Engineer: The target is an NADP-dependent oxidoreductase domain-containing protein from bacteria, and the binder is a nanobody. Residues are numbered sequentially along each chain.
Target sequence: MRAVLFKNGRRVCPIGQGTYLMGRRRSEEVRALRRGVELGMEVIDTAEMYGTEDLVGEAVRGCRERAFLVSKVLPENADYAGTKRACEGSLRRLGTDYIDLYLLHWKGSFPISETVRAMAELKREERSMWRKISAALMWS
Starting nanobody: QVQLVESGGGLVQAEGSLRLSCLVSGDIDHLIYVGWYRQAPGKQREFVARIEGVIKKYYADSVRGRFTISKDNSKKTLYLQMGSLQPEDTAVYYCRLLYGGEYWGQGTQVTVSS

Co-folded model of the target and the binder:
């Protein structure tokens, strides 16, 4: 089954760019991410855990609307208040006022309902824009 | 299955130095989110230092400038270089890894004599 991603009524290529282990060659990595967006690999996967959100923010500056940004909250931060704070931190590091897809990185000890409730509120505040997507971007 | 083992603790005089190590064993590809915590007698466990991703490092205010966190991913080992030690740094030091779950070591005692 193929995943289909949409943004603003346009189909987005679900094959994207990972940022896991980026950070040592920042200038090269920023250029590669930006070039990837220009070539149609518009999904960029990051997380608060990876330490790459600021790098991604730099890469998409000037072309934010073309990028489909995925970020993730750590389970230890994922109670109701924690999820909201984590999202605000991710938005700040990314240098943007929205994330296209915001995920729980893996299941932790907080009830998932607290995380979902926080994410629903963030969507109403337009800080996280959920799209009709199915993405297997979770760590295993 | 993932195990963390600290070493390098001991007794040291004030203003001295110690280097702690944390060896991680098990099925992991990278020490992506690793850190040190400590717990003094009668106190709650507190954050000391953390590495996020490849290079991002964070320190508690109480240790900034005196402690340095580092890692060698090929050896799956996390380090804490502690300098200018004071009696207030006396604690059990624990390493912590996030990797699809939360893992803690058993701790290593650091005692700083006045």
């Amino acid at each position: 089954m193929r995943a289909v991603l949409f943004k603003n009524g346009r189909r987005v290529c679900p094959i994207g760019q990972g940022t896991y282990l980026m950070g040592r060659r920042r200038s090269e990595e920023v250029r590669a991410l930006r070039r990837g967006v220009e070539l149609g690999m518009e999904v960029i996967d990051t997380a608060e855990m990876y330490g790459t959100e600021d790098l991604v923010g730099e890469a998409v500056r000037g072309c934010r609307e073309r990028a489909f940004l995925v970020s993730k909250v750590l389970p230890e931060n994922a109670d109701y208040a924690g999820t909201k704070r984590a999202c605000e931190g991710s938005l700040r590091r990314l240098g943007t006022d929205y994330i296209d897809l915001y995920l729980l990185h893996w299941k932790g000890s907080f009830p998932i309902s607290e995380t979902v409730r926080a994410m629903a509120e963030l969507k109403r505040e337009e800080r996280s824009m959920w799209r009709k997507i199915s993405a297997a971007l979770m760590w295993s | 299955q993932v195990q963390l083992v600290e070493s390098g603790g001991g007794l040291v005089q004030a203003e001295g130095s110690l280097r702690l190590s944390c060896l991680v064993s098990g099925d992991i590809d990278h020490l992506i989110y690793v850190g040190w915590y400590r717990q003094a007698p009668g106190k709650q466990r507190e954050f000391v230092a953390r590495i996020e991703g490849v290079i991002k490092k964070y320190y508690a205010d109480s240790v900034r400038g005196r402690f340095t966190i580092s890692k060698d991913n090929s050896k799956k080992t996390l380090y804490l270089q502690m300098g200018s030690l004071q009696p207030e740094d006396t604690a059990v030091y624990y390493c912590r890894l996030l990797y699809g779950g939360e893992y803690w070591g058993q701790g290593t005692q650091v005692t700083v004599s006045s």

Analyst: Both the complex structures and the verdicts on binding here are computed; nothing has been measured.

Engineer: The first mutant is Asp29→Pro/His30→Glu/Gly100→Pro. In CDR1, the binder's Asp29 hydrogen-bonds to the target's Tyr20 and His30 rests against Leu21. Gly100, in CDR3, only grazes Trp106. If this mutant were made, would it lose grip on the target?

Analyst: No, its grip is predicted to stay about the same, so the starting design remains the best design so far. Pro29 has no steady contact, Glu30 still lies against Leu21, and Pro100 still just grazes Trp106. The lost Tyr20 hydrogen bond probably contributes little, though three swaps together could also mask one another.

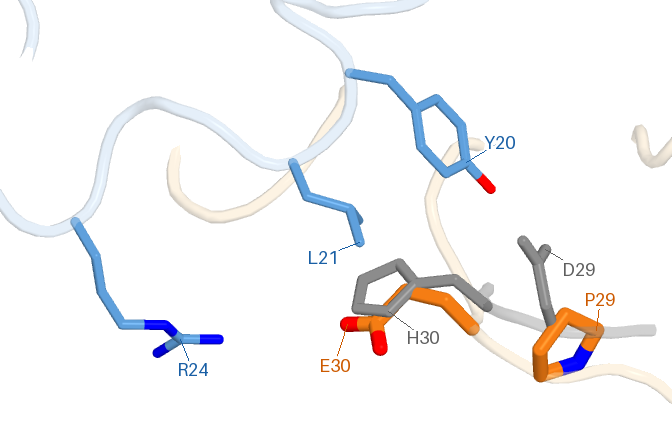
Asp29→Pro and His30→Glu beside target residues Tyr20, Leu21 and Arg24; the old side chains are gray, the new ones orange and the target's blue. Only one of the repeated predictions is pictured each time, with dashes for its possible hydrogen bonds; only those that persist from model to model count as bonds in the text.

Engineer: Next is Leu98→Met/Glu102→His, both in CDR3 of the starting design. Leu98 packs against the target's Leu74 and Trp106, while Glu102 sits near Glu76, a residue of the same charge. Would the pair help or hurt the interaction with the target?

Analyst: Hurt, and by a wide margin in the predictions. The starting design is kept. The model finds no trustworthy placement for this mutant, so there are no new contacts to read. Removing a negative charge beside Glu76 might look favorable, but the contacts don't explain the result or say which swap is responsible.

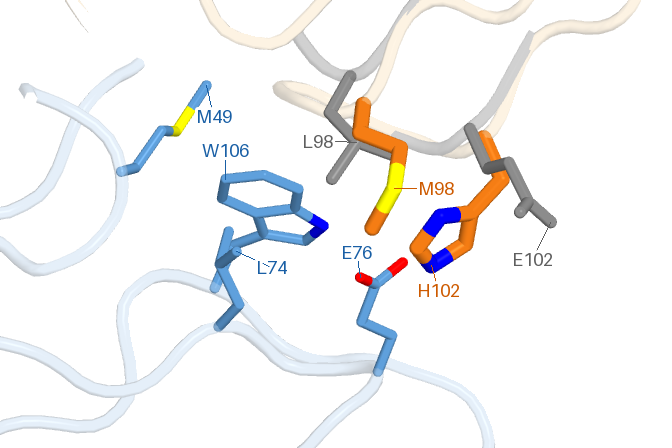
Leu98→Met and Glu102→His, laid onto the earlier design's pose, near target residues Met49, Leu74, Glu76 and Trp106.

Engineer: Now Ile32→Val/Glu52→Ser, again on the starting design. Ile32, in CDR1, packs on the target's Tyr20. Glu52, in CDR2, lightly touches Glu48, Met49, Tyr50 and Gly51. Would these swaps make the binder better?

Analyst: Probably not; the mutant is predicted to be worse, and the starting design stands. Val32 still reaches Tyr20, and Ser52 keeps light contact with Met49, Tyr50 and Gly51 but not Glu48. Both new side chains are smaller, so a thinner contact surface is a plausible reason, with the blame unassigned between them.

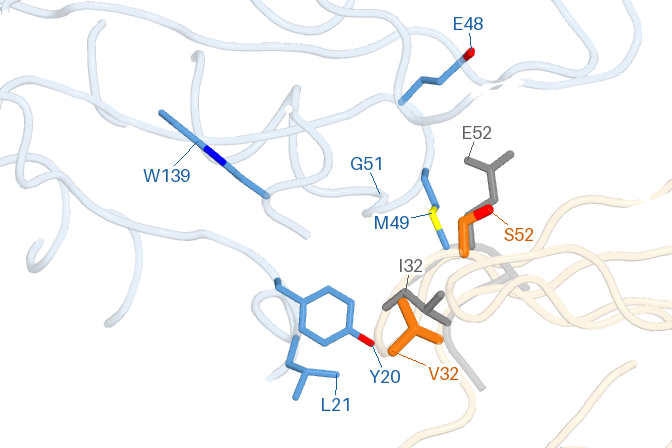
Ile32→Val and Glu52→Ser near target residues Tyr20, Leu21, Glu48, Met49, Gly51 and Trp139.

Engineer: The next mutant is Leu98→Met/Gly100→Phe. In the starting design, Leu98 packs on the target's Leu74 and Trp106, and Gly100 grazes Trp106. If this one were made, would it lose grip on the target?

Analyst: No, its grip is predicted to tighten, and it becomes the best design so far. Met98 now packs on Glu76 and Trp106, and Phe100 lies against Trp106 and Trp139. Elsewhere, the binder's Tyr33 gains a hydrogen bond to Glu76, and Lys56 is no longer close to the like-charged Arg26. A large aromatic side chain plausibly suits this tryptophan-rich patch, but the two swaps arrive together. Met98 also shows here that it can belong to a good design, despite the earlier mutant that carried it.

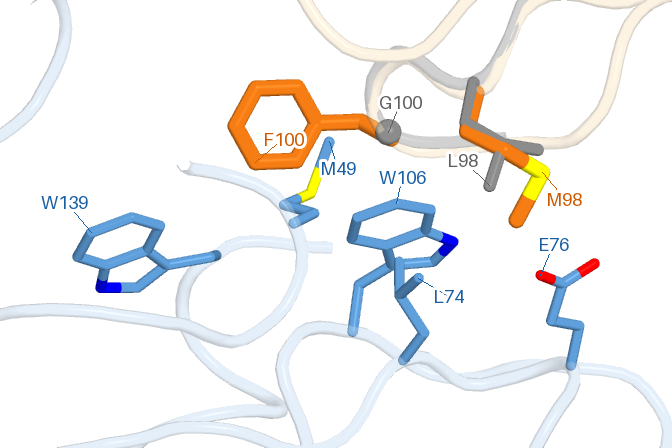
Leu98→Met and Gly100→Phe near target residues Met49, Leu74, Glu76, Trp106 and Trp139.

Engineer: On that design, consider Ile32→Met/Met98→Lys/Gly101→Met. Ile32 now packs on the target's Tyr20, Met49 and Tyr50. Met98 packs on Glu76 and Trp106, and Gly101 lightly touches Trp106. Would the swaps help or hurt the interaction with the target?

Analyst: Hurt, badly, according to the predictions, so the best design so far is unchanged. No reliable pose emerges. Lys98 could in principle attract Glu76, but it puts a charge where a mostly nonpolar side chain met Trp106. That may be part of the problem; the three swaps can't be separated.

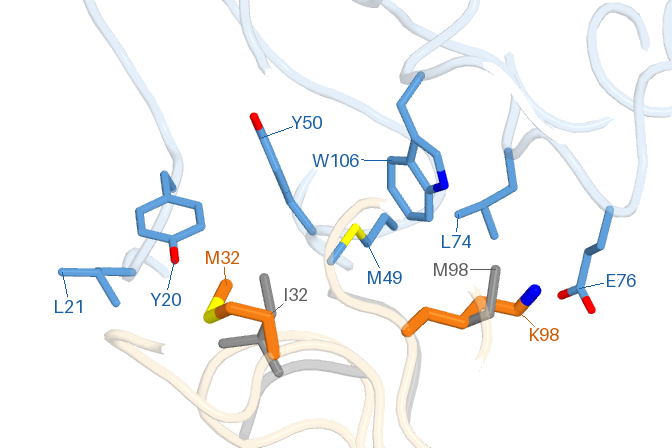
Ile32→Met and Met98→Lys near target residues Tyr20, Leu21, Met49, Tyr50, Leu74, Glu76 and Trp106.

Engineer: A single swap next: Tyr99→Asp, in CDR3. Tyr99 has only a light touch on the target's Trp106. Would it make the binder better?

Analyst: Probably, yes; the predictions favor it, and it is carried forward as the best design so far. Asp99 touches Trp106 as lightly as the tyrosine did. The visible change is next door, where Phe100 now also packs on His105. That extra aromatic contact may help, but the contacts don't show why Asp99 would bring it about.

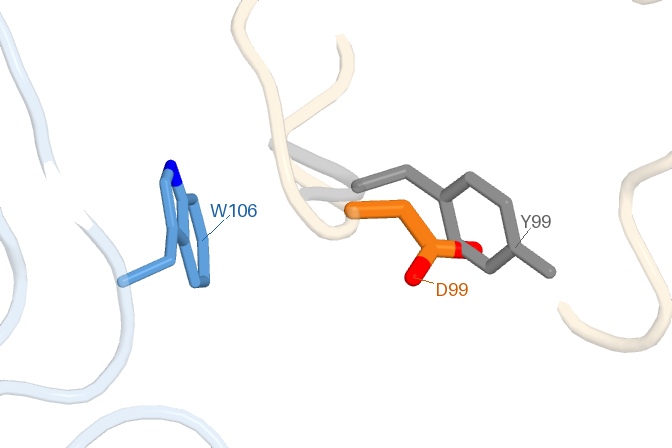
Tyr99→Asp beside the target's Trp106.

Engineer: Now His30→Asn/Gly53→Arg/Val54→Ser. His30 packs on the target's Leu21. In CDR2, Gly53 lightly touches Met49 and Tyr50, while Val54 packs on Leu21 and Arg24. If this mutant were made, would it lose grip on the target?

Analyst: Yes, its grip is predicted to loosen greatly, and the best design so far is retained. The model can't place the mutant with confidence. One possible reason is size: Arg53 puts a long, charged side chain where glycine has none. Ser54 is also more polar than the valine that met Leu21, so the cause stays open.

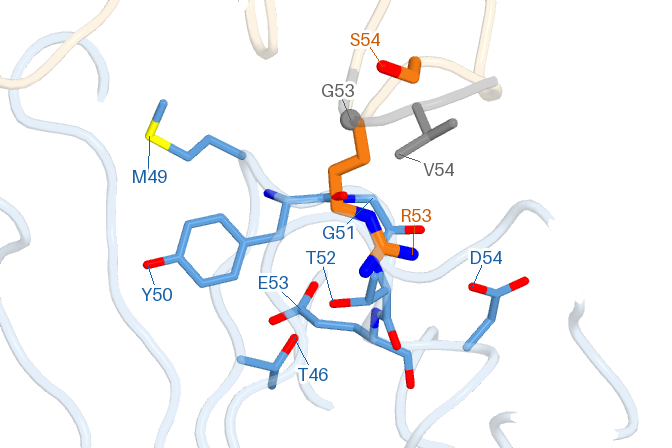
Gly53→Arg and Val54→Ser, laid onto the earlier design's pose, near target residues Thr46, Met49, Tyr50, Gly51, Thr52, Glu53 and Asp54.

Engineer: The next mutant is Ile32→Val/Met98→Leu/Asp99→Tyr, which returns positions 98 and 99 to their starting residues. Ile32 packs on the target's Tyr20 and Leu21, Met98 on Glu76 and Trp106, and Asp99 grazes Trp106. Would it help or hurt the interaction with the target?

Analyst: Hurt, with a large predicted drop; the best design so far stays in place. Val32 packs on Tyr20 and Tyr50, Leu98 returns to Leu74 and Trp106, and Tyr99 has no steady contact. Tyr33 loses its hydrogen bond to Glu76, and Phe100 loses His105. Those losses fit a weaker interface, though no single swap can be blamed.

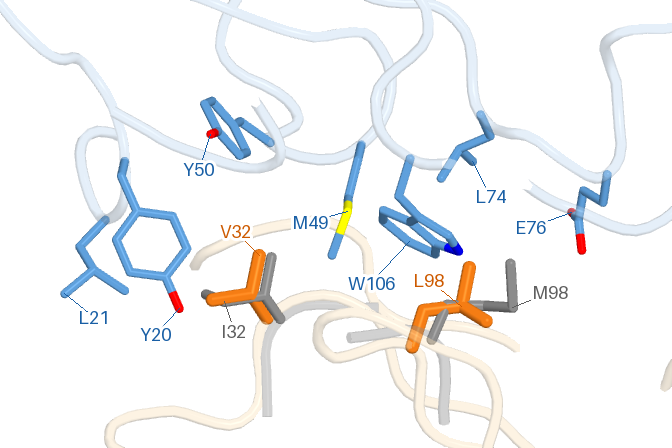
Met98→Leu and Ile32→Val near target residues Tyr20, Leu21, Met49, Tyr50, Leu74, Glu76 and Trp106.

Engineer: Take Gly53→Ile/Val54→Ala/Gly101→Phe. Gly53 grazes the target's Met49 and Tyr50, Val54 packs on Leu21 and Arg24, and Gly101 grazes Trp106. Would these swaps make the binder better?

Analyst: Probably not; the mutant looks far worse in the predictions and is set aside. Its pose is too uncertain to read contacts from. Two glycines gain bulky side chains while Val54 shrinks, so a poorer fit is a reasonable guess, shared among all three.

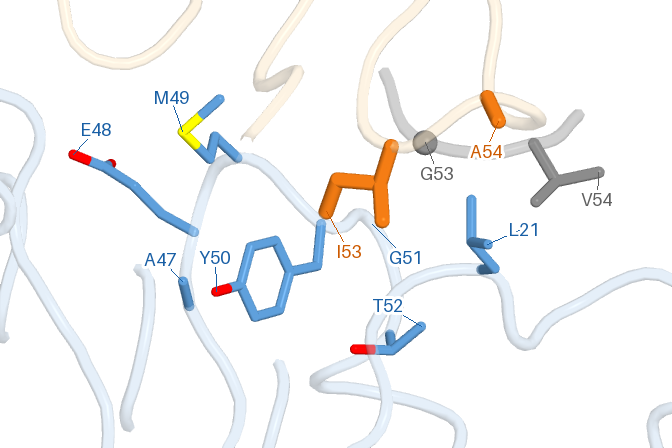
Gly53→Ile and Val54→Ala, laid onto the earlier design's pose, near target residues Leu21, Ala47, Glu48, Met49, Tyr50, Gly51 and Thr52.

Engineer: Now His30→Glu/Ile32→Val/Phe100→Gly. His30 packs on the target's Leu21, Ile32 on Tyr20 and Leu21, and Phe100 on His105, Trp106 and Ser140. If this mutant were made, would it lose grip on the target?

Analyst: Yes, its grip is predicted to loosen a great deal, so the best design so far holds. Glu30 keeps Leu21, Val32 keeps only Tyr20, and Gly100 merely grazes Trp106. The largest visible loss is the aromatic side chain at position 100, a likely contributor but not an isolated one.

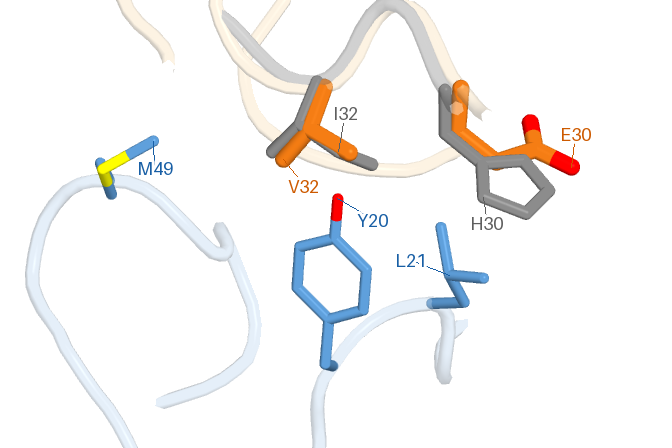
Ile32→Val and His30→Glu near target residues Tyr20, Leu21 and Met49.

Engineer: Next, Gly53→Asn/Arg96→Thr/Phe100→Leu. Gly53 grazes the target's Met49 and Tyr50. In CDR3, Arg96 forms a salt bridge with Glu76, and Phe100 packs on His105, Trp106 and Ser140. Would the swaps help or hurt the interaction with the target?

Analyst: Hurt, and heavily, by prediction; nothing is carried forward. The binding pose becomes unreliable. Threonine has no charge with which to replace the Glu76 salt bridge, and leucine is not aromatic. Either could matter, as could the added side chain at 53.

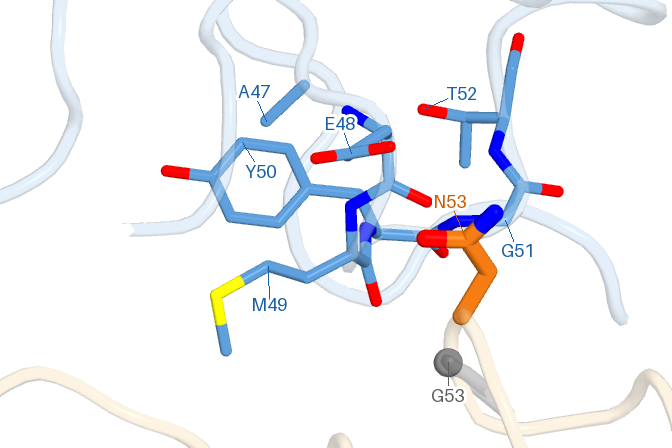
Gly53→Asn, laid onto the earlier design's pose, near target residues Ala47, Glu48, Met49, Tyr50, Gly51 and Thr52.

Engineer: Another triple: Gly53→Met/Phe100→Val/Gly101→Lys. The old contacts are Gly53's light touch on the target's Met49 and Tyr50, Phe100's packing on His105, Trp106 and Ser140, and Gly101's light touch on Trp106. Would it make the binder better?

Analyst: Probably not; it is predicted to be much worse, leaving the best design so far as it was. Again the model commits to no clear pose. Val100 is smaller than phenylalanine and not aromatic, which may weaken the hold on His105 and Trp106, but the two glycine swaps are equally open to suspicion.

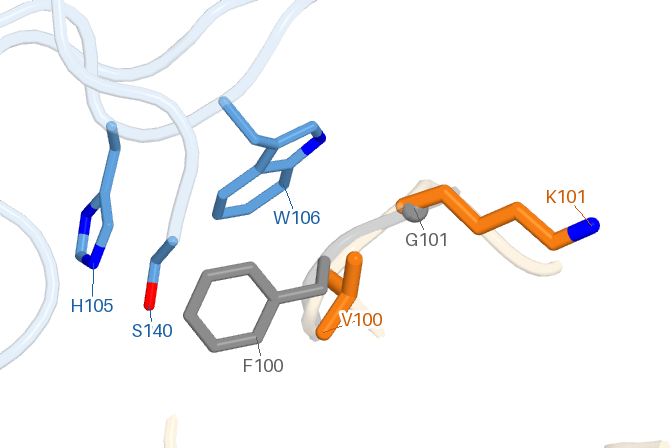
Phe100→Val and Gly101→Lys, laid onto the earlier design's pose, near target residues His105, Trp106 and Ser140.

Engineer: Consider His30→Tyr/Glu52→Ile/Tyr58→Glu. His30 packs on the target's Leu21, Glu52 lightly touches Glu48, Met49, Tyr50 and Gly51, and Tyr58, in CDR2, has no steady contact. If this mutant were made, would it lose grip on the target?

Analyst: No, its grip is predicted to tighten, and it becomes the best design so far. Tyr30 keeps Leu21, Ile52 packs on Met49, and Glu58 still has no steady contact. There are costs: Ile32 no longer packs on Leu21, and Lys56 loses a hydrogen bond to the backbone of Gly51. A nonpolar side chain plausibly suits Met49 better than an acid does, but the gain belongs to the trio.

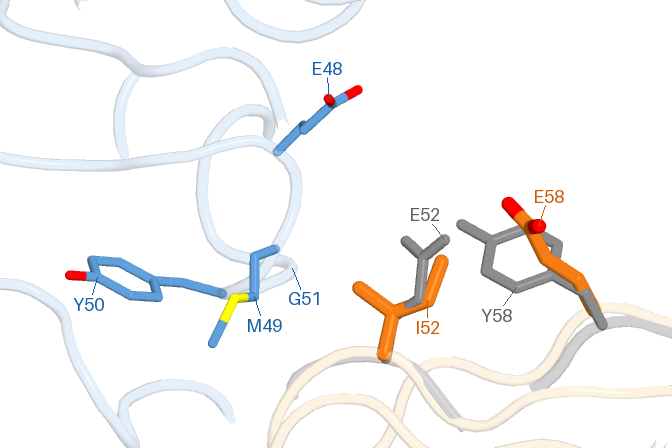
Glu52→Ile and Tyr58→Glu near target residues Glu48, Met49, Tyr50 and Gly51.

Engineer: On that design, Ile55→Asn/Lys57→Leu/Arg96→Lys. In CDR2, Ile55 grazes the target's Gly23 and Lys57 has no steady contact. Arg96 forms the salt bridge with Glu76. Would the swaps help or hurt the interaction with the target?

Analyst: Help, the predictions say, and this mutant becomes the best design so far. Asn55 hydrogen-bonds to the backbone of Gly23, Leu57 still lacks steady contact, and Lys96 preserves the salt bridge. Met98 also picks up Leu74. A polar side chain at 55 offers a hydrogen bond that isoleucine could not, which may account for part of the gain.

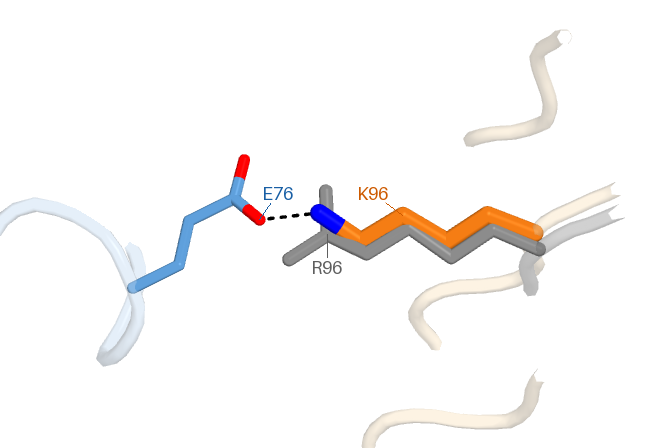
Arg96→Lys beside the target's Glu76.

Engineer: A single swap: Gly53→Ser. The glycine lightly touches the target's Met49 and Tyr50. Would it make the binder better?

Analyst: Probably not; it looks worse in the predictions, so the glycine stays. Ser53 packs on Tyr50 and hydrogen-bonds to its backbone, so the listed contacts improve while the verdict falls. Even a small side chain may fit poorly here, but the contacts themselves don't explain the loss.

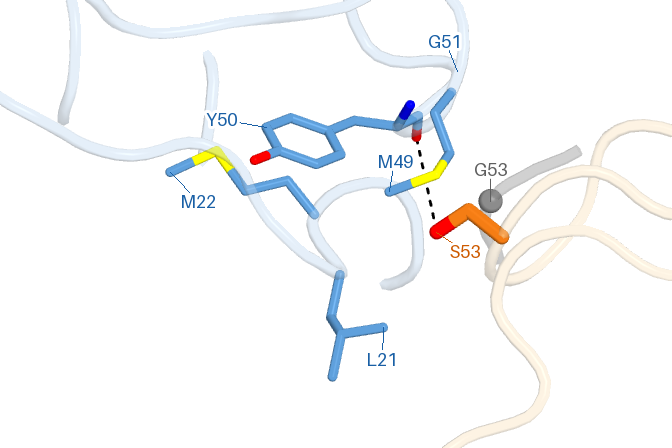
Gly53→Ser near target residues Leu21, Met22, Met49, Tyr50 and Gly51.

Engineer: Now Ile52→Met/Gly53→Lys/Lys56→Gly. Ile52 packs on the target's Met49, and Gly53 grazes Met49 and Tyr50. Lys56 packs on Gly51 and forms a salt bridge with Asp54, though it also sits near the like-charged Arg26. If this mutant were made, would it lose grip on the target?

Analyst: Yes, its grip is predicted to loosen severely, and the best design so far remains. No dependable pose results. Gly56 cannot form the salt bridge with Asp54, a plausible part of the loss, but Lys53 and Met52 change at the same time.

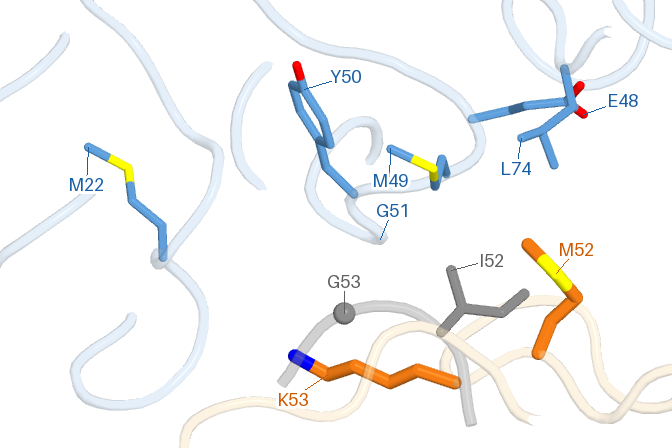
Ile52→Met and Gly53→Lys near target residues Met22, Glu48, Met49, Tyr50, Gly51 and Leu74.

Engineer: Gly53→Gln, alone. The glycine's light contacts with the target's Met49 and Tyr50 are the same as before. Would it help or hurt the interaction with the target?

Analyst: Hurt, by a large predicted margin; the best design so far keeps Gly53. The model loses confidence in the pose. With nothing else changed, the effect belongs to this swap, and the bulk of glutamine is the simplest explanation.

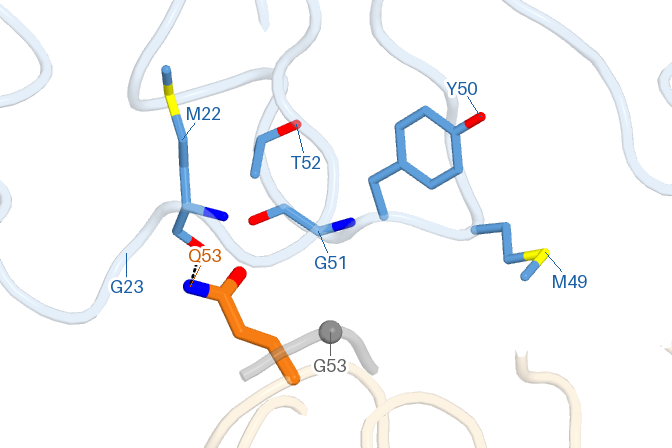
Gly53→Gln near target residues Met22, Gly23, Met49, Tyr50, Gly51 and Thr52.

Engineer: And Gly53→Glu, also alone, in place of the same lightly touching glycine? The target's Arg24 is nearby. Would it make the binder better?

Analyst: Probably not; it is predicted to be far worse, and the best design so far is unchanged. Glu53 does form a salt bridge with Arg24, Ile32 gains Leu21, and Asp99 gains a hydrogen bond to Tyr20. But Ile32 and Ile52 both lose Met49, and Val54 loses Leu21. The new charge pair seemingly doesn't repay that lost nonpolar packing.

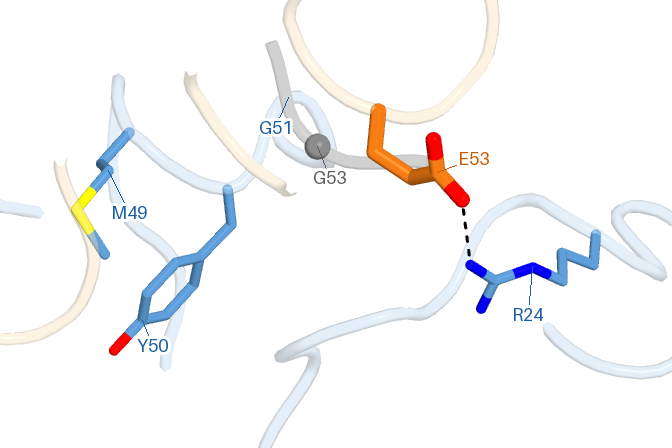
Gly53→Glu near target residues Arg24, Met49, Tyr50 and Gly51.

Engineer: Which design finishes as the overall best?

Analyst: The one carrying Asn55, Leu57 and Lys96 on top of the earlier gains. It is predicted to be far better than the starting design, with a confidently modelled interface.
Final nanobody: QVQLVESGGGLVQAEGSLRLSCLVSGDIDYLIYVGWYRQAPGKQREFVARIIGVNKLEYADSVRGRFTISKDNSKKTLYLQMGSLQPEDTAVYYCKLMDFGEYWGQGTQVTVSS

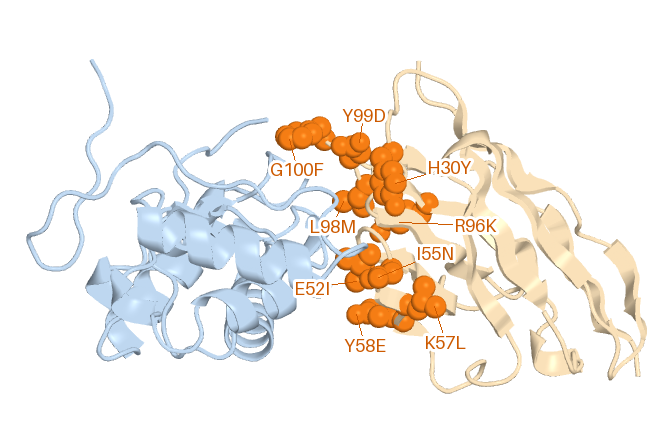
The whole final complex, with the target in pale blue, the binder in pale orange, and the side chains that differ from the start as orange spheres.

Engineer: So what does this target want from a binder?

Analyst: The predictions favor a nonpolar CDR1 and CDR2 surface against the target's Tyr20, Leu21 and Met49. Ile32, Ile52 and Val54 supply it. Valine or methionine at 32, and serine or alanine at 54, appear only in losing mutants, always with other swaps, so keeping Ile32 and Val54 is sensible rather than proven. Position 30 is more forgiving: histidine, glutamate and tyrosine all reach Leu21.

CDR3 needs a large aromatic at 100 for His105 and Trp106. Phe100 arrives alongside Met98, and glycine, leucine and valine in its place all fall in losing combinations. Methionine suits 98, next to Leu74, Glu76 and Trp106, while lysine there appears only in a failed triple. Asp99 has firmer support, since it improves the prediction on its own.

Charge matters at two points. A positive side chain at 96, arginine or lysine, pairs with Glu76, and Lys56 pairs with Asp54. Removing either charge occurs only in failed combinations. Asn55 adds a polar link to Gly23's backbone.

The clearest thing to avoid is any side chain at 53. Serine, glutamine and glutamate each lower the prediction alone, even when they add contacts, and every other replacement sits in a losing mutant. Larger residues at Gly101 also appear only in losing sets, so caution is reasonable there. The broader lesson is that a new hydrogen bond or salt bridge is no guarantee of a better predicted interface if the surrounding fit suffers.